Target sequence: MTRTASLGRCGVLALTGVVGAWLGLATAHAEDANKADMDALKKSLAKYQDYTAAVRDLYLSTVGCVYYSGEKIPGSMDYPKGAMGIHFVNVPSVGQKLDPMKPNVLIYEPTKKGLKLVGVEWLVPLTPDIKAPPKLFGQTFMGPMEGHYPLIPKEFVHYDLHAWLDDNPNGMFSPTNPKVKCNKAEFPMLEKPTKMMSGPM

Starting binder sequence: SIFSRFKERYKAARRKILKLIDDKKDKKKMSPYFFKEFRELIRDAFKELFDSLYGSDDMKKYYKELLEKDEEDEELEEE

Folding the sequences together gives this model.
Amino acid sequence: MTRTASLGRCGVLALTGVVGAWLGLATAHAEDANKADMDALKKSLAKYQDYTAAVRDLYLSTVGCVYYSGEKIPGSMDYPKGAMGIHFVNVPSVGQKLDPMKPNVLIYEPTKKGLKLVGVEWLVPLTPDIKAPPKLFGQTFMGPMEGHYPLIPKEFVHYDLHAWLDDNPNGMFSPTNPKVKCNKAEFPMLEKPTKMMSGPM
Amino acid sequence: SIFSRFKERYKAARRKILKLIDDKKDKKKMSPYFFKEFRELIRDAFKELFDSLYGSDDMKKYYKELLEKDEEDEELEEE
């Protein structure tokens, strides 16, 4: 048996095939799991197309339809141009165990036919025991950032993650969606991004 | 507990809001324009949440420490 001749050819073919196959399978599997989780979330949210069901379940509106110009401000969060929408916040749920199936916030777009559910958000308050940003769906939360004054005290430093239920050119987990419009809102609010804070990154 | 009292007041606020929605029932599933009363309730709710979860003095101190760290980092970056 000629060990040296077989090693050269077998080693090259086996390494190339095995490495390529494993990397391709691992990537596809991770994307399929995240997609299945997002599909399950969207299905669980179907009842909240009716915003009164959200209100019954303790999601109360902050009223304003918030949007951003895309201006980059040193020391502030980076919010691309687009809307963040109308927030309905389940305030008692904030600071409890993070649950990917129970967003703290439901996000609505005002339309001629009423409110349309277009996104969700999770909020995690920064406390001294937190050592790294939270993750859901393979996504690292944004932050840490100040509370969104005047509705949220500045001292309420937190991380958040947005997820859009419909197409978003800025990306599914971007804080803003340019396809969401605030022009039908009673209170459209052009805002500046909130301040970034030091803390675990 | 402080958190239990907060949650009961929050549920009372929800009941008040649902009544406002029912009084406009010919407009149900419409624009959020009937939710103006929410803003003050939400602001007060976040204030109460902050006070109940953090102990306001301890977390204000922690917030000040984070601010001081930001100022130190900015000074280093400018040099």
């Amino acid at each position: 048996m000629t060990r040296t001749a077989s090693l050269g050819r077998c080693g090259v073919l086996a390494l190339t095939g095995v490495v390529g196959a494993w990397l391709g399978l691992a990537t596809a599997h991770a994307e399929d799991a995240n997609k299945a989780d997002m599909d399950a979330l969207k299905k669980s949210l179907a009842k909240y197309q009716d915003y009164t069901a959200a209100v019954r379940d303790l999601y109360l509106s902050t009223v304003g339809c918030v949007y951003y110009s895309g201006e980059k401000i040193p020391g502030s969060m980076d919010y691309p141009k687009g809307a963040m929408g109308i927030h309905f916040v389940n305030v008692p749920s904030v600071g409890q165990k993070l649950d990917p199936m129970k967003p703290n916030v439901l996000i609505y777009e005002p339309t001629k036919k009423g409110l349309k559910l277009v996104g969700v958000e999770w909020l995690v308050p920064l406390t001294p025991d937190i050592k790294a940003p939270p993750k859901l769906f393979g996504q690292t939360f944004m932050g840490p950032m100040e509370g969104h004054y005047p509705l949220i005290p500045k001292e309420f430093v937190h991380y958040d993650l947005h997820a859009w239920l419909d197409d978003n050119p800025n990306g599914m987990f971007s804080p803003t969606n340019p396809k969401v419009k605030c022009n039908k809102a009673e209170f459209p609010m052009l805002e500046k991004p909130t301040k970034m804070m030091s803390g675990p990154m | 507990s402080i958190f239990s009292r907060f949650k009961e007041r929050y549920k009372a606020a929800r009941r008040k809001i649902l009544k406002l929605i029912d009084d406009k029932k010919d407009k149900k599933k419409m624009s959020p324009y009937f939710f103006k009363e929410f803003r003050e309730l939400i602001r007060d709710a976040f204030k109460e949440l902050f006070d109940s979860l953090y102990g306001s003095d301890d977390m204000k101190k922690y917030y000040k420490e984070l601010l001081e760290k930001d100022e130190e980092d900015e000074e280093l970056e400018e040099e």

The target is a DUF1254 domain-containing protein, and the binder is a 79-residue minibinder with three helices. Helix 1 lies against target Val55, Leu58, Leu60 and Pro92. Helix 2 covers a largely hydrophobic surface that includes target Val63, Val91, Leu151 and Phe156, while helix 3 reaches target Leu126 to Pro128 and Ser198. All structures and effects described here are computational predictions, not measurements.

## Variant 1

Lys29Tyr + Met30Tyr + Pro32Leu + Ala45Trp ranks lower than the starting design. Binder Tyr30 settles against target Tyr51, Ile86 and Leu115, and binder Leu32 reaches target Phe187, but helix 1 loses contacts with target Pro92 and Val55. The added bulk may gain peripheral packing at that helix's expense.

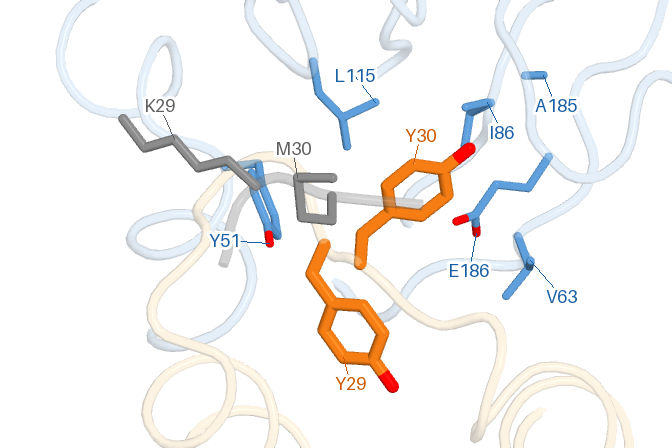
Met30Tyr and Lys29Tyr near target Tyr51, Ile86 and Leu115, with the old binder overlaid on the new pose, old side chains gray, new ones orange and target residues blue. These views use one predicted model apiece and draw its polar contacts as dashes; only those that persist from model to model count as bonds in the text.

## Variant 2

Arg39Glu + Arg43Asp + Phe50Ile + Tyr63Arg is predicted to be harmful. Both original arginines lie against target Leu151, and their shorter, acidic replacements do not. That loss may outweigh a new hydrogen bond from binder Arg63 to the backbone of target Glu155.

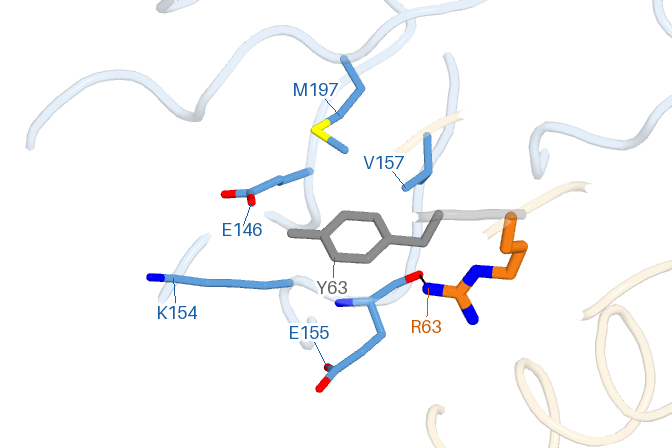
Tyr63Arg with target Lys154, Glu155 and Val157.

## Variant 3

Tyr63Arg alone ranks higher and becomes the running best. The tyrosine rests on target Glu155 and Val157, whereas the arginine only grazes that glutamate. Elsewhere, binder Phe50 gains target Pro153. A positive charge near an acidic residue may help, though the contacts do not establish this. The previous drop probably involves the other three mutations.

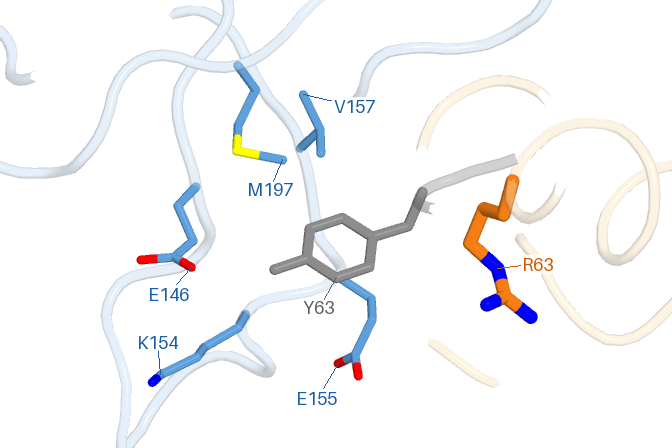
Tyr63Arg with target Glu146, Glu155 and Val157.

## Variant 4

Phe3Met + Tyr10Asp + Leu53Asn + Tyr62Trp ranks far lower. Binder Tyr10 hydrogen-bonds to the backbone of target Leu58, Val89 and Val91, and aspartate keeps only packing against the leucine. Binder positions 3 and 53 also disengage, so several losses could contribute.

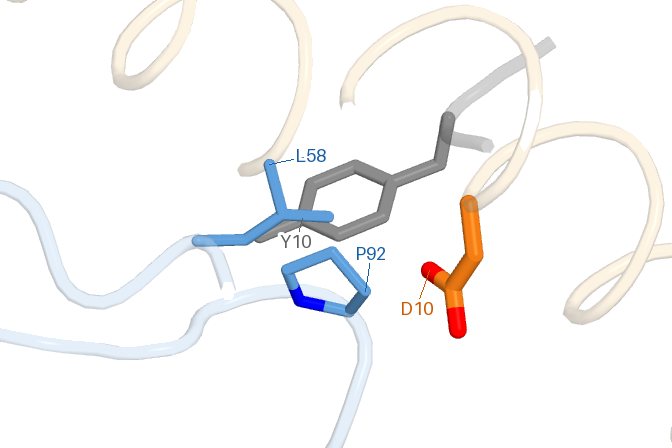
Tyr10Asp in an overlay with target Leu58 and Pro92.

## Variant 5

The prediction for Tyr10Phe + Phe35Asn + Arg39Tyr + Tyr54Phe is harmful. The new phenylalanines still pack but, lacking hydroxyls, lose the tyrosines' hydrogen bonds to the target backbone. Binder Asn35 also gives up target Val63 and Phe187, so polar and hydrophobic losses cannot be separated.

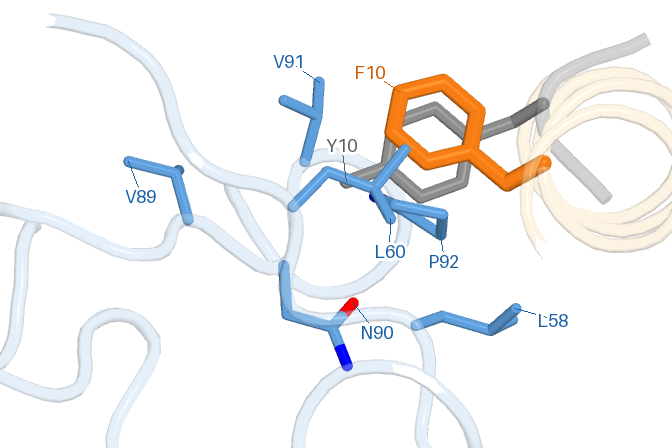
Tyr10Phe among target Leu58, Leu60, Val89 and Val91.

## Variant 6

Arg14Gly + Phe35Thr + Phe50Trp + Tyr54Trp ranks lower. Glycine removes a side chain that lies along target Val55, Leu58 and Leu60 and bonds to the backbone of target Arg56, and it may also loosen helix 1. Binder Thr35 makes no lasting contact, while binder Trp54 lacks the tyrosine's hydrogen bond to target Leu126.

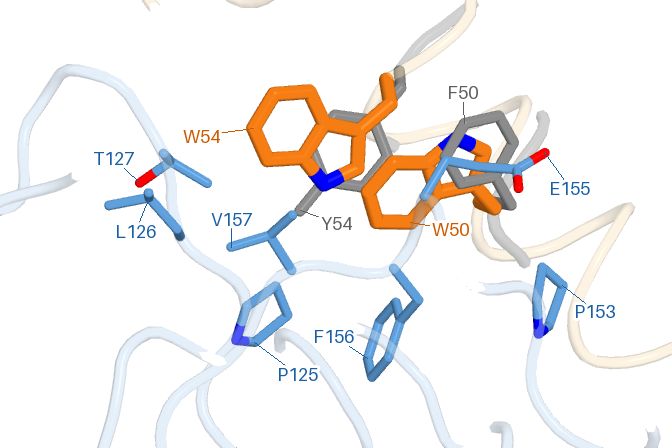
Phe50Trp and Tyr54Trp beside target Leu126, Glu155 and Phe156.

## Variant 7

Ile42Thr is predicted to be harmful. Isoleucine spans target Leu60, Thr62 and Leu151, while threonine retains only target Thr62. A smaller, polar side chain appears unable to bridge the two leucines.

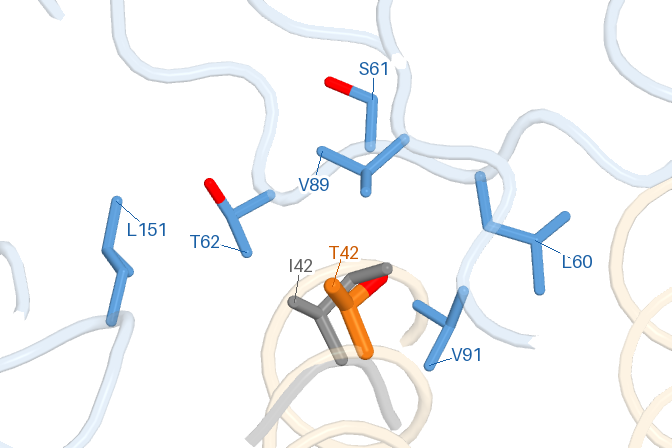
Ile42Thr with target Leu60, Thr62 and Leu151.

## Variant 8

With Lys27Phe + Ala45Leu + Tyr54Arg + Tyr62Met, the design ranks far lower. Binder Phe27 finds new packing on target Tyr51, Phe88 and Leu115, and binder Leu45 and Met62 keep their predecessors' partners. Binder Arg54, however, loses both target Phe156 and the backbone bond to target Leu126, plausibly contributing to the drop.

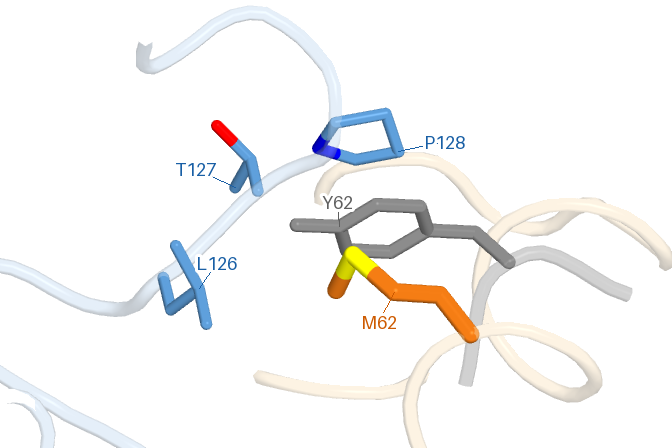
Tyr62Met beside target Leu126, Thr127 and Pro128.

## Variant 9

Tyr10Arg is predicted to be very harmful. Arginine still touches target Leu58 and Pro92 but loses the backbone hydrogen bonds and the packing on target Leu60 and Val91. The pose shifts, and binder Arg14 loses much of its own packing, suggesting that the tyrosine positions helix 1.

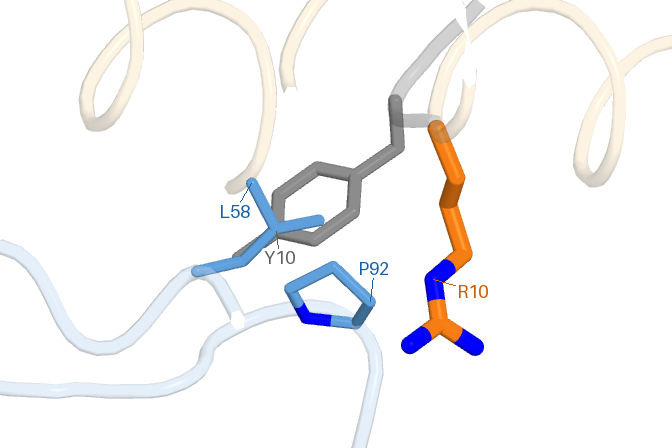
Tyr10Arg in an overlay with target Leu58 and Pro92.

## Variant 10

Lys28Asp is predicted to be harmless, ranking about level, and is not carried forward. The lysine only brushes target Gly114 and the aspartate has no stable partner, which may explain why this loop position tolerates a charge reversal.

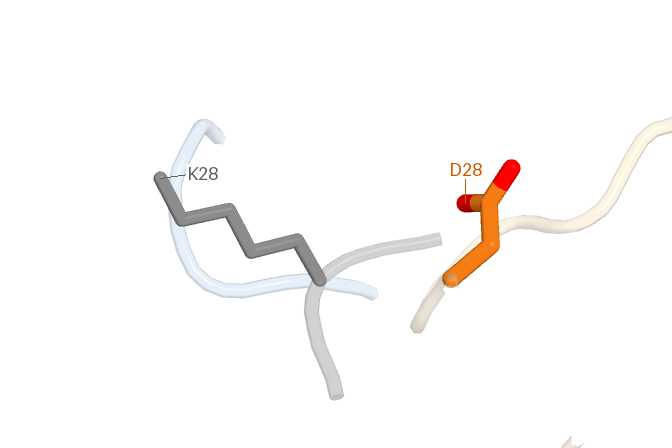
Lys28Asp in an overlay, with no target residue close enough to draw.

## Variant 11

Ala45Gln ranks far lower. Both side chains touch target Val91, but with glutamine present, binder Tyr10 loses its hydrogen bonds to target Leu58 and Val91. The longer, polar side chain probably disturbs the tyrosine's seat, so keeping a residue's own contact is not always enough.

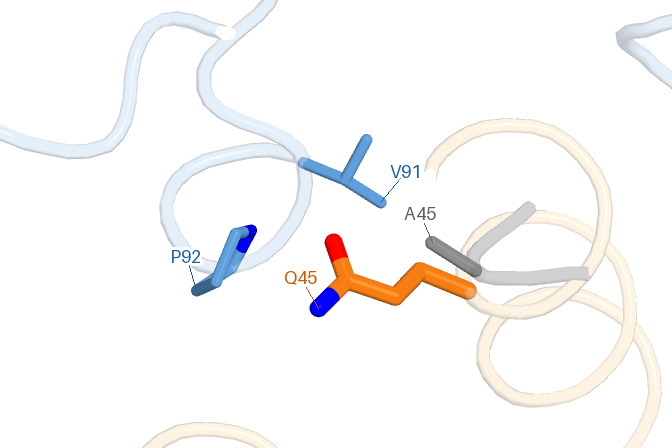
Ala45Gln next to target Val91 and Pro92.

## Variant 12

Ser31Tyr + Leu49Phe + Phe50Leu + Asp70Ala is predicted to be strongly harmful. Binder Tyr31 gains broad packing around target Tyr51 and Phe88. Meanwhile, binder position 49 leaves target Val91 and Phe156, position 50 leaves target Pro153, and position 70 loses its hydrogen bonds to target Ser198. The new patch apparently cannot compensate.

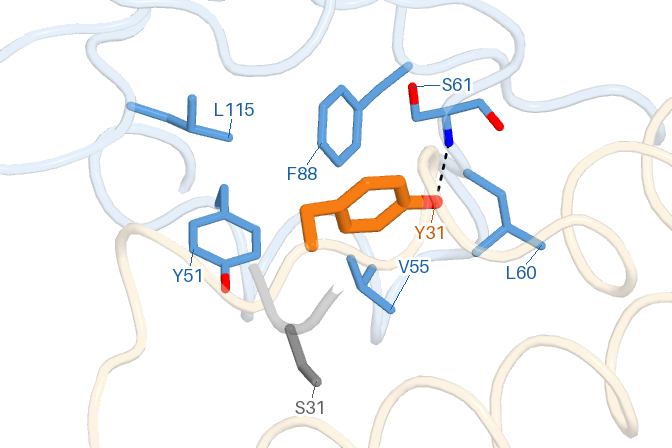
Ser31Tyr in an overlay with target Tyr51, Val55, Phe88 and Leu115.

## Variant 13

Pro32Glu ranks far lower. The proline has only glancing contact with target Glu186 and Phe187, and the glutamate adds a hydrogen bond to the former through its own backbone. Further along, binder Arg39 loses its bond to target Thr62, and binder Phe46 leaves target Phe156. Proline may matter by shaping the start of helix 2.

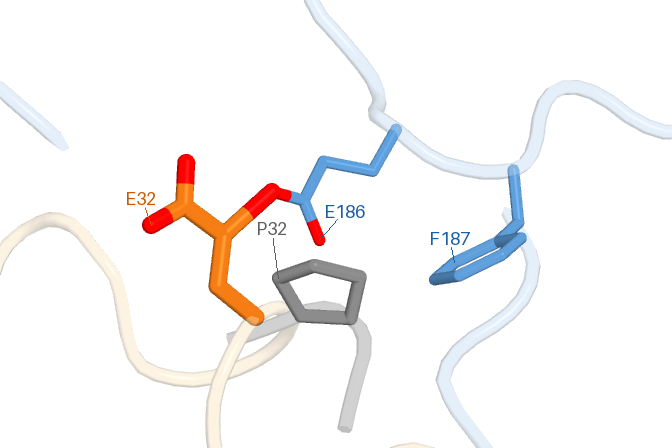
Pro32Glu near target Glu186 and Phe187.

## Variant 14

Tyr10Leu is predicted to be harmful. Leucine keeps target Leu58 and Pro92, but misses target Leu60 and Val91 and cannot make the tyrosine's hydrogen bonds. It costs less than arginine, yet hydrophobic character alone seems insufficient here.

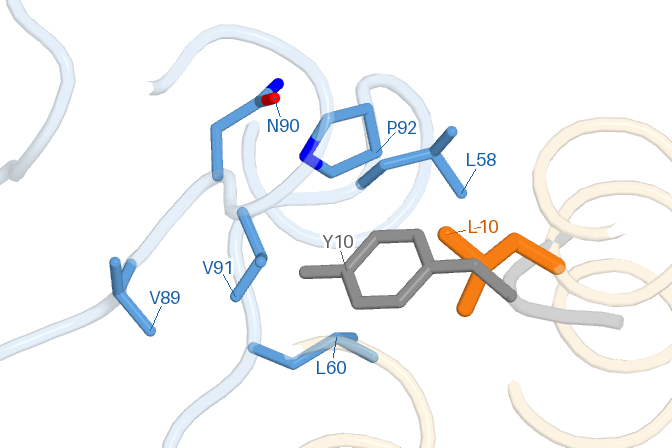
Tyr10Leu among target Leu58, Leu60, Val91 and Pro92.

## Variant 15

Lys28Asp + Lys29Glu + Phe38Met + Leu53Ile is predicted to be helpful, and all four mutations join the running best. Binder Met38 keeps target Ser61 and Val63, binder Ile53 keeps target Pro125 and Phe156, and the acidic loop residues hardly engage. These nearly unchanged contacts do not explain the gain, and no single mutation can be credited.

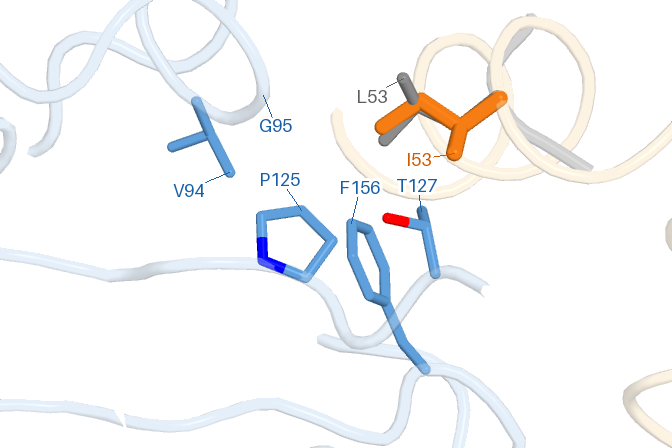
Leu53Ile with target Val94, Pro125 and Phe156.

## Variant 16

Phe3Tyr + Phe35Val + Arg39Tyr + Tyr62Ile ranks lower than the new running best. Binder Tyr3 gains a hydrogen bond to the backbone of target Pro92, but binder Val35 loses most of its packing and binder Tyr39 lacks the bond to target Thr62. Binder Ile62 leaves target Leu126 to Pro128, and binder Asp70 loses contacts with target Ser198, suggesting a looser helix 3.

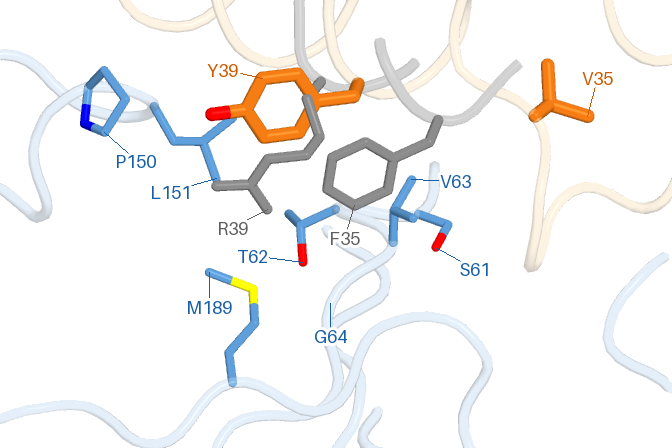
Arg39Tyr and Phe35Val near target Thr62, Val63, Leu151 and Met189.

## The final design and what the target favors

The best design overall is variant 15, which carries Lys28Asp + Lys29Glu + Phe38Met + Leu53Ile + Tyr63Arg. It ranks higher than the start, and its interface is predicted with confidence.

Final binder sequence: SIFSRFKERYKAARRKILKLIDDKKDKDEMSPYFFKEMRELIRDAFKELFDSIYGSDDMKKYRKELLEKDEEDEELEEE

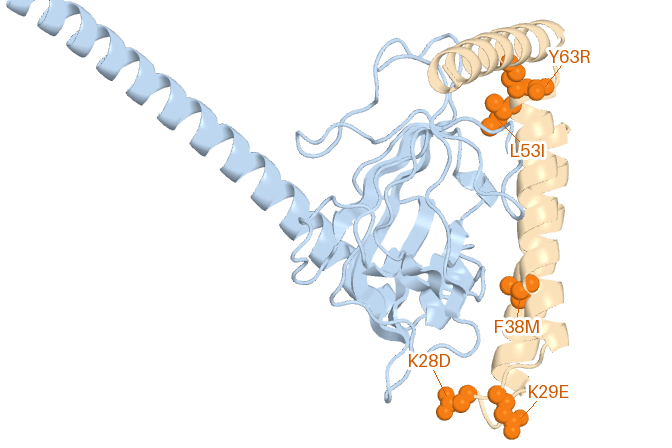
The final complex, with the target pale blue, the binder pale orange and side chains that differ from the start as orange spheres.

The predictions favor a hydrophobic interface secured by hydrogen bonds to the target backbone. Single mutations give the clearest guidance. They favor tyrosine at binder position 10, supplying both ring and hydroxyl, and a small alanine at 45 against target Val91. They also favor hydrophobic isoleucine at binder position 42, proline at 32, and arginine over tyrosine at 63.

Contacts and combined mutations more tentatively support binder Arg14, Arg39, Tyr54 and Asp70 for hydrogen bonding, and binder Phe35 and Tyr62 for aromatic packing. They likewise suggest hydrophobic side chains at binder positions 46, 49, 50 and 53 around target Phe156. The predictions disfavor crowding binder Tyr10, putting polar side chains in place of these hydrophobic ones, and trading established contacts for new aromatic packing near target Tyr51.